# Editing a nanobody against a LIM zinc-binding domain-containing protein

The target is a LIM zinc-binding domain-containing protein from Orbiculariae.

Target sequence: MENQYRKKSVSQYCWDCGETIRDKYLLYALDRYWHTECLKCSVCRVMLADAGTSCYTKSGLILCREDYLRLFGREGECQACHETIPATEMVMKIQGLAYHLRCFICSRCHGALSLGDKYQLWEGRLLCDRECLRLFRKSMGAPPNRRAPKAPRMAASTAKT

Starting nanobody, numbered sequentially along its chain: QVQLVESGGGLVQPGGSLRLSCAASGFTSSIKTMAWFRQAPGKEREGVSWLLTSLGITTYVDSVKDRFTISRHNANNTVYLQMNMLKPEDTAIYYCAANNYDFPLRFPKRYDYWGQGTQVTVSS

Here is the predicted structure of the unmutated complex.
Amino acid sequence: MENQYRKKSVSQYCWDCGETIRDKYLLYALDRYWHTECLKCSVCRVMLADAGTSCYTKSGLILCREDYLRLFGREGECQACHETIPATEMVMKIQGLAYHLRCFICSRCHGALSLGDKYQLWEGRLLCDRECLRLFRKSMGAPPNRRAPKAPRMAASTAKT
Amino acid sequence: QVQLVESGGGLVQPGGSLRLSCAASGFTSSIKTMAWFRQAPGKEREGVSWLLTSLGITTYVDSVKDRFTISRHNANNTVYLQMNMLKPEDTAIYYCAANNYDFPLRFPKRYDYWGQGTQVTVSS
């Protein structure tokens, strides 16, 4: 949770509206203080302080989960561990999907994969060969795949675009 | 160092349309947000729409959502506000503003650069 509910002991000014925050609680985000009703998604303006609403910060923006995933989900999230990849970190990009270098392992046998290695890809999961693909799909309850796709070679790039 | 010049205001009947323009000149590389504010007679200046330049994100206050569209023409650093289905309560002086924050801030004092405004009047 990027936001922090704080019980204030000193008057603070809301960064959004400029008025003193007189409420019992306030939010702290982007190194600034906000009324709970003033911190809204930069895109859709939904109130981010509502119960169950997640808040994400990236590139100076404050976002709800839906808009964060729409803007950054495919390029800023590792498809293996689902954690954010910093923009300056080297990643493996395979068919538009990004992976931490440390997460570049076979989903079935957990063997490390290297640049230039052949691989199999199934629903965002990396497999080192056709046998691991077959066994992994079987363990997931998937029907047998009649034809496996030809294995492309891997290449590295930075996460930022 | 940045100069903003608005144009396109005028008199229009309810339900009509206007397109406002904001031409930016000078040292525009420091600008992260271009915004439209408006000020009706006897009221405080309020934010209307924002263009966040780093990702091209557009945002609107609820009262103008689906009626107003903010857009940009990069070739001449011009931001537009297309205003459709205009209502008498949209009558105001419309101002273009800019700052170096990539967030749709409502507080006018957060904006370093302002145009002189253009009048929009929607007759009742």

None of these binders has been made or tested, so every structure and outcome is a computed prediction.

## L105M

Q: What does L105M, in the binder's CDR3, do to the starting design?

A: The mutant ranks about the same. Leu105 lies against the target's Trp15 and Trp34, whereas Met105 keeps Trp15 and trades Trp34 for Asp16. A hydrophobic side chain of similar size seems acceptable. The starting design remains the template, the running best on which each mutant is built.

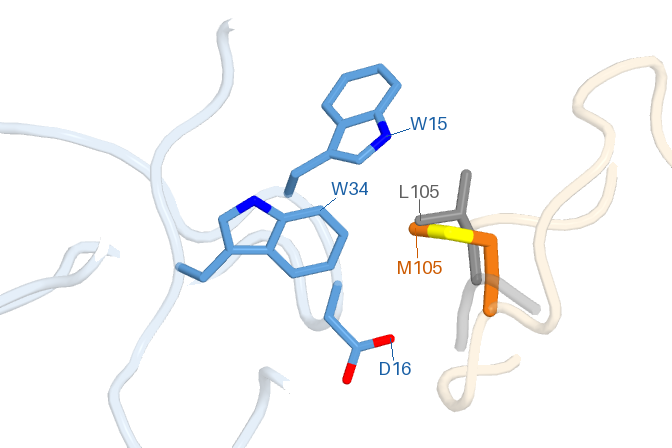
L105M beside target Trp15, Asp16 and Trp34, with the old side chain gray, the new one orange and target residues blue. These views use one predicted model apiece and draw its polar contacts as dashes; the description keeps to bonds found in a majority of the models.

## T59D, F103W and L105F

Q: What if T59D in CDR2 is combined with F103W and L105F in CDR3?

A: This mutant underperforms in silico. In the template, Thr59 hydrogen-bonds to the backbone of target Ser42, Phe103 meets target Trp34 and Ile62, and Leu105 meets Trp15 and Trp34. The mutant cannot be placed reliably, so its contacts offer no explanation, and no single edit can be blamed.

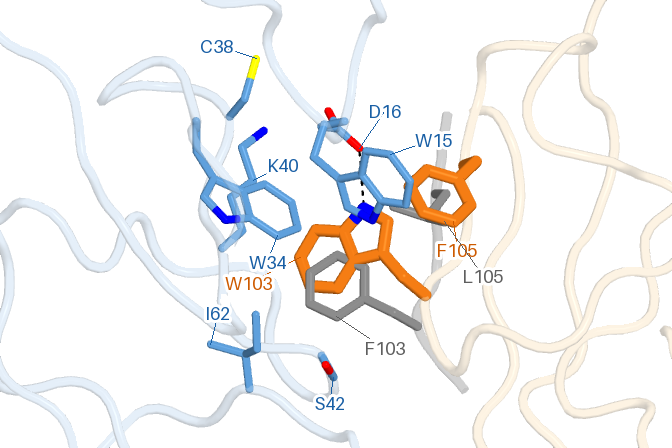
F103W and L105F among target residues including Trp15, Trp34 and Ile62.

## S54L

Q: How does S54L, a larger and more hydrophobic residue in CDR2, fare?

A: It ranks better and becomes the template. Ser54 has no stable partner, and Leu54 only grazes target Ser59. Elsewhere, binder Asp102 gains target Gly60 and Leu61, and binder Arg106 is no longer close to the like-charged target Arg45, although binder Leu55 loses target Phe72. The benefit may come from this wider adjustment.

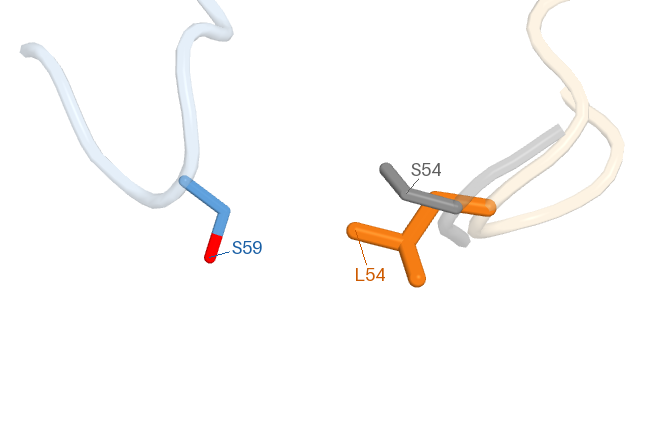
S54L beside target Ser59.

## L52P

Q: What follows from placing a proline in CDR2 with L52P?

A: The edit is expected to reduce affinity. Leu52 brushes the target's Ser42 and Leu61, while Pro52 holds no lasting contact. Proline also restricts the backbone and removes its amide hydrogen, which may disturb the loop.

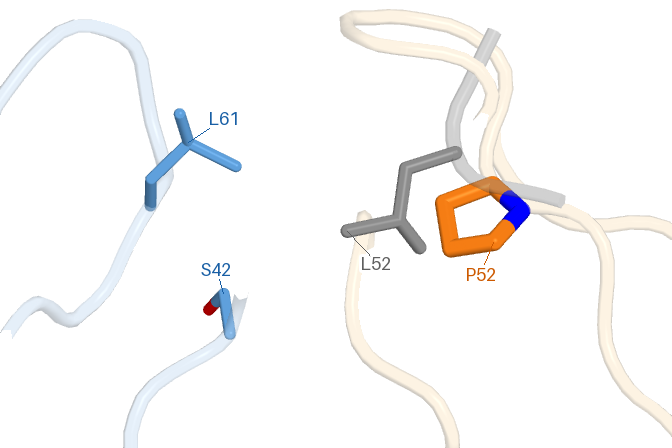
L52P near target Ser42 and Leu61.

## T59S

Q: Does removing a methyl group from CDR2 with T59S matter?

A: Yes, the mutant ranks worse. Thr59 rests against target Arg45, which Ser59 hardly reaches. Both residues carry a hydroxyl, so threonine's methyl group probably supplies the useful packing.

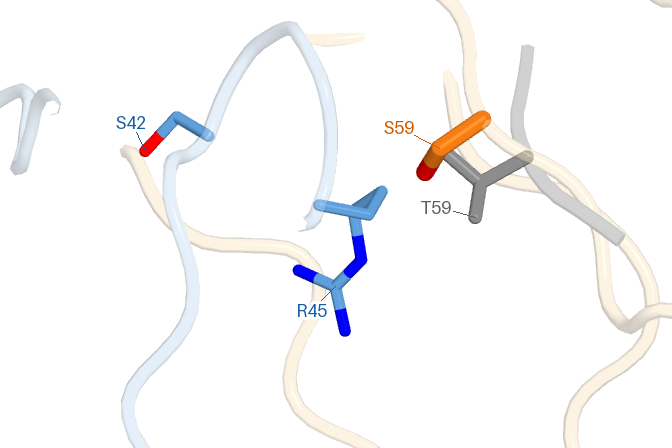
T59S near target Ser42 and Arg45.

## L55V

Q: What happens when L55V shortens a CDR2 side chain?

A: It underperforms the template in silico. Leu55 reaches Leu71 in a target helix, whereas Val55 only skims Leu61 in a target strand. Losing that hydrophobic contact with the helix is a plausible cost in this version of the loop.

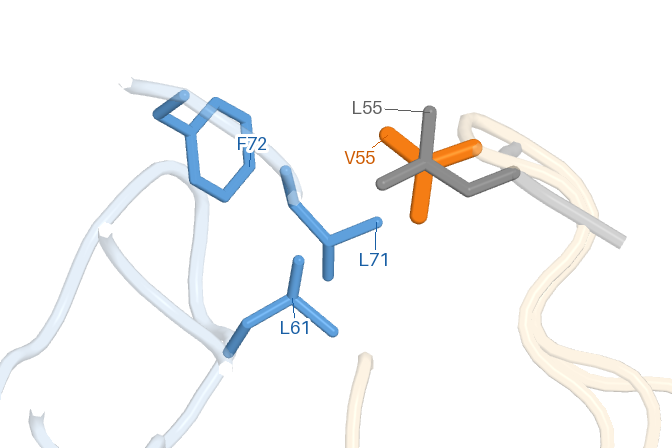
L55V with target Leu61, Leu71 and Phe72.

## L105W, R106W and R110Y

Q: How does CDR3 respond to the aromatic edits L105W, R106W and R110Y?

A: The mutant ranks far worse, and no dependable bound arrangement emerges. In the template, Leu105 contacts target Trp15, Asp16 and Trp34. Binder Arg106 forms a salt bridge with Asp16, and binder Arg110 lies against Trp15 and hydrogen-bonds to its backbone. Lost charge or added bulk could be responsible, but the edits' effects cannot be separated.

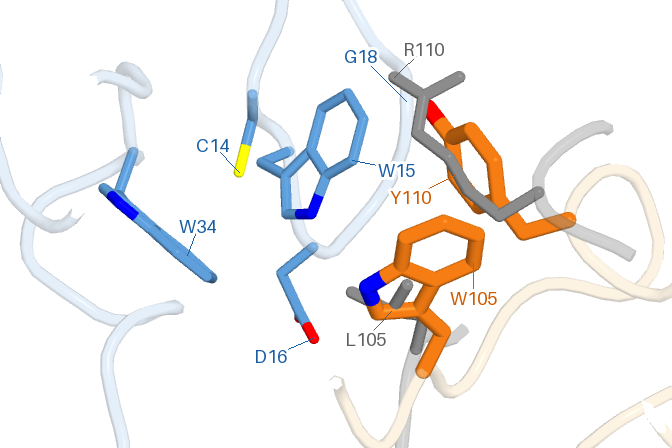
R110Y and L105W among target residues including Trp15, Asp16 and Trp34.

## L105D

Q: What about a negative charge in CDR3, through L105D?

A: A large drop in affinity is predicted. Leu105 sits against target Trp15, Asp16 and Trp34, while the mutant finds no convincing placement. Aspartate is probably costly to shield from water beside the tryptophans, and Asp16 may repel it.

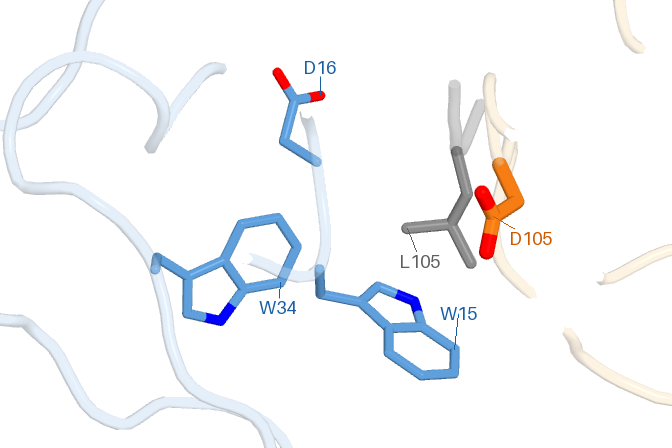
L105D with target Trp15, Asp16 and Trp34.

## P104L

Q: What comes of replacing a CDR3 proline through P104L?

A: This mutant ranks far below the template and has no trustworthy docked structure. Pro104 makes only glancing contact with target Asp16 and Arg45, too little to explain the result. Its ring may instead shape the loop for its neighbors.

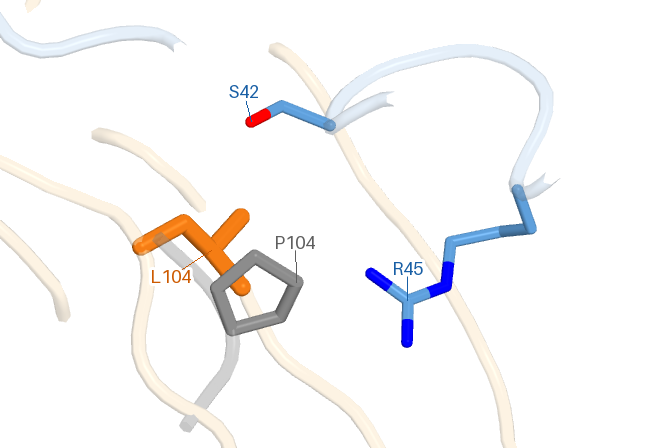
P104L, laid onto the template's pose, near target Ser42 and Arg45.

## D102N

Q: What does D102N, turning an acid into an amide in CDR3, do?

A: It is expected to enhance affinity, and the template takes it on. Asn102 keeps the contacts with target Gly60 and Leu61 and adds a hydrogen bond to the backbone of Ser59. Unlike a carboxylate, an amide can donate to a backbone carbonyl, which may explain the gain. Binder Leu54 also settles against target Leu61.

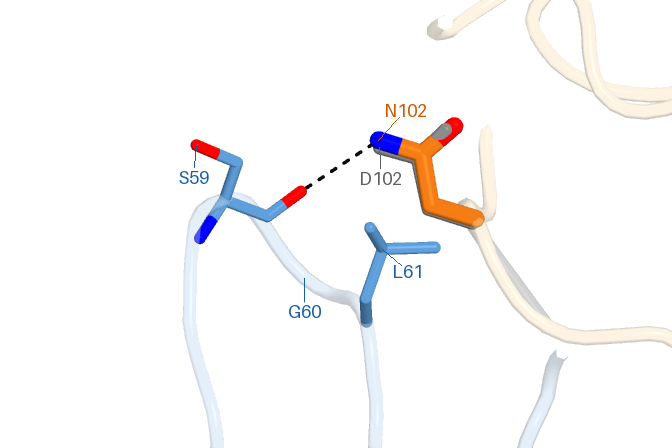
D102N beside target Ser59, Gly60 and Leu61.

## R106Q

Q: And if R106Q removes a positive charge from CDR3?

A: The mutant ranks worse. Gln106 still hydrogen-bonds to target Asp16, but lacks Arg106's salt bridge and backbone-to-backbone bond with it. Those interactions apparently outweigh any relief of repulsion from nearby target Arg45.

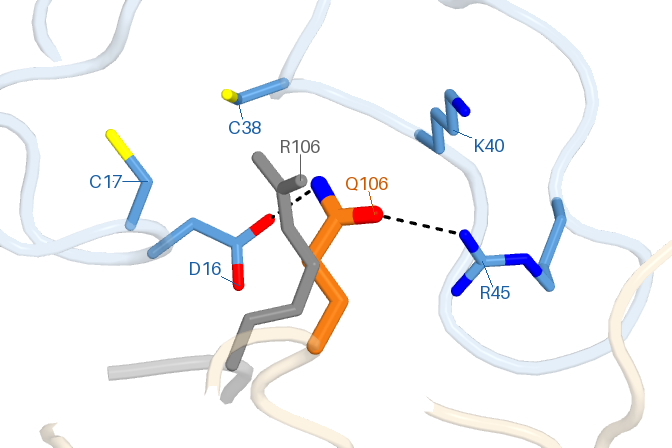
R106Q among target residues including Asp16 and Arg45.

## L54F

Q: How does an aromatic ring in CDR2, from L54F, compare?

A: It underperforms in silico. Phe54 keeps Leu54's contact with target Leu61 and adds Ser59 and Phe72. However, binder Ile57 loses target Val43, and binder Asn102 loses target Gly60. The ring may gain its contacts by displacing others.

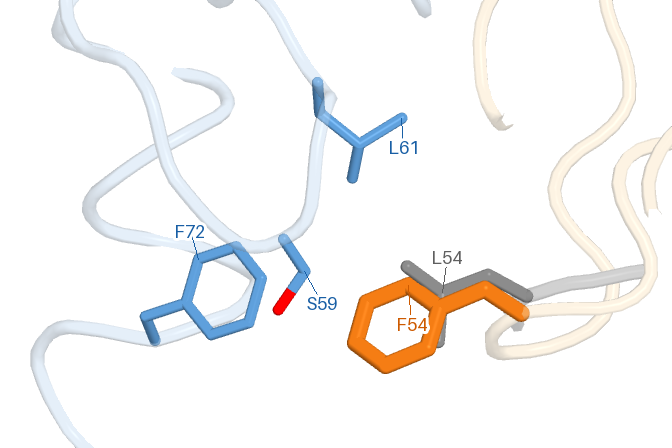
L54F with target Ser59, Leu61 and Phe72.

## L54M

Q: What about a flexible side chain at the same position, with L54M?

A: Predicted affinity is essentially unchanged, and the template keeps Leu54. Met54 gives up target Leu61 without finding another regular partner, so that contact seems dispensable. Binder Arg106 is also no longer near target Arg45, which might offset any loss.

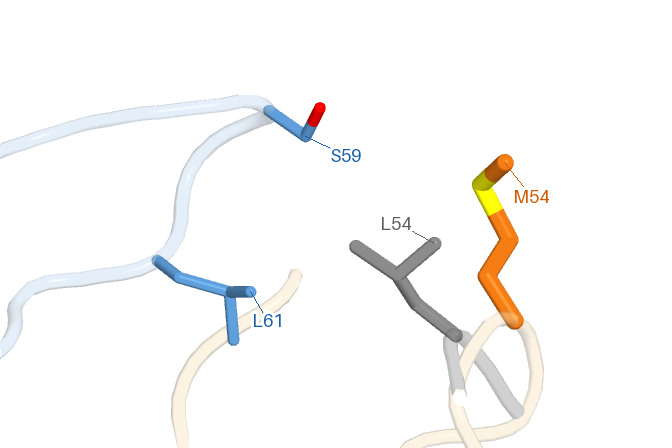
L54M near target Ser59 and Leu61.

## F103Y

Q: What does adding a hydroxyl to CDR3 through F103Y change?

A: The mutant outperforms the template in silico and replaces it. Tyr103 preserves Phe103's packing against target Trp34 and Ile62 while adding hydrogen bonds to the backbones of Cys38 and Lys40. Tyrosine seems suited to a hydrophobic patch edged by polar backbone groups.

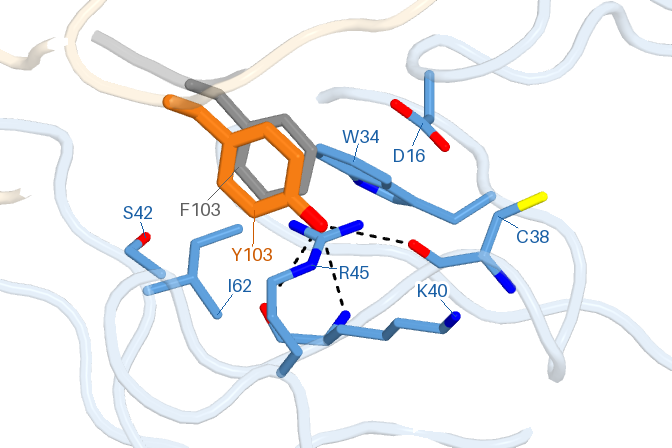
F103Y among target residues including Trp34, Cys38, Lys40 and Ile62.

## L55V, G56D and I57T

Q: What happens when CDR2 receives L55V, G56D and I57T together?

A: The combination ranks better, and all three edits are carried forward. Leu55 touches target Leu71 and Phe72 in this template, and Val55 retains Leu71 while exchanging Phe72 for Leu61. Binder Thr57 keeps target Val43 but releases Leu61. Neither Gly56 nor Asp56 consistently touches the target, and binder Thr59 loses its hydrogen bond to target Ser42.

L55V alone ranks worse on an earlier template, so context appears to matter. Perhaps the smaller Thr57 makes room for valine, but no edit can be credited individually.

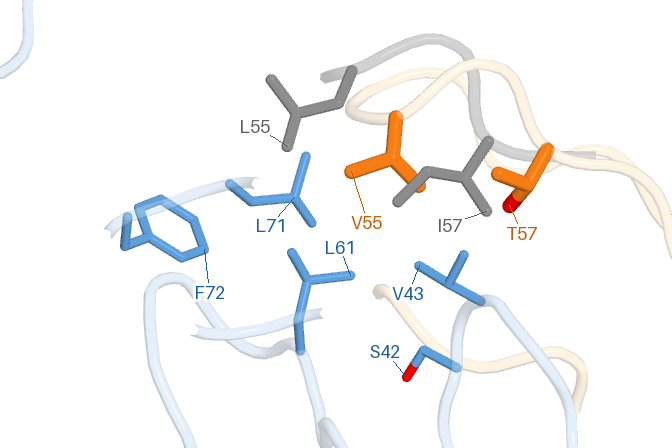
L55V and I57T among target residues including Val43, Leu61, Leu71 and Phe72.

## The resulting design

The best design carries S54L, L55V, G56D, I57T, D102N and F103Y. It ranks far better than the start, and its interface is predicted with moderate confidence.

Final sequence: QVQLVESGGGLVQPGGSLRLSCAASGFTSSIKTMAWFRQAPGKEREGVSWLLTLVDTTTYVDSVKDRFTISRHNANNTVYLQMNMLKPEDTAIYYCAANNYNYPLRFPKRYDYWGQGTQVTVSS

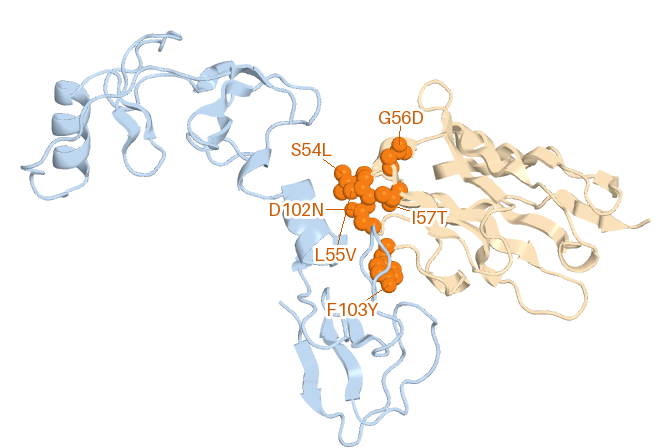
The whole final complex, with the target pale blue, the binder pale orange and side chains that differ from the start as orange spheres.

## What this target wants from a binder

The predictions favor an interface carried mainly by CDR3. Around the target's Trp15, Asp16 and Trp34, they favor leucine or methionine at binder position 105 and a salt-bridging Arg106. Binder Tyr101 and Arg110 also rest on Trp15, and binder Phe107 pairs with the Asp16 backbone, though none of these three is edited alone. Binder Asn102 and Tyr103 are preferred, apparently because they add hydrogen bonds to the target backbone without sacrificing packing.

In CDR2, the predictions favor moderately sized side chains facing target Val43, Arg45, Leu61 and Leu71. That means leucine or methionine at 54, threonine at 59, and Val55, Asp56 and Thr57 as a set.

They disfavor aspartate at binder position 105, leucine in place of Pro104, and the combined aromatic edits at 105, 106 and 110 most strongly. Pro52, Phe54, Ser59, Gln106 and Val55 on its own also rank worse.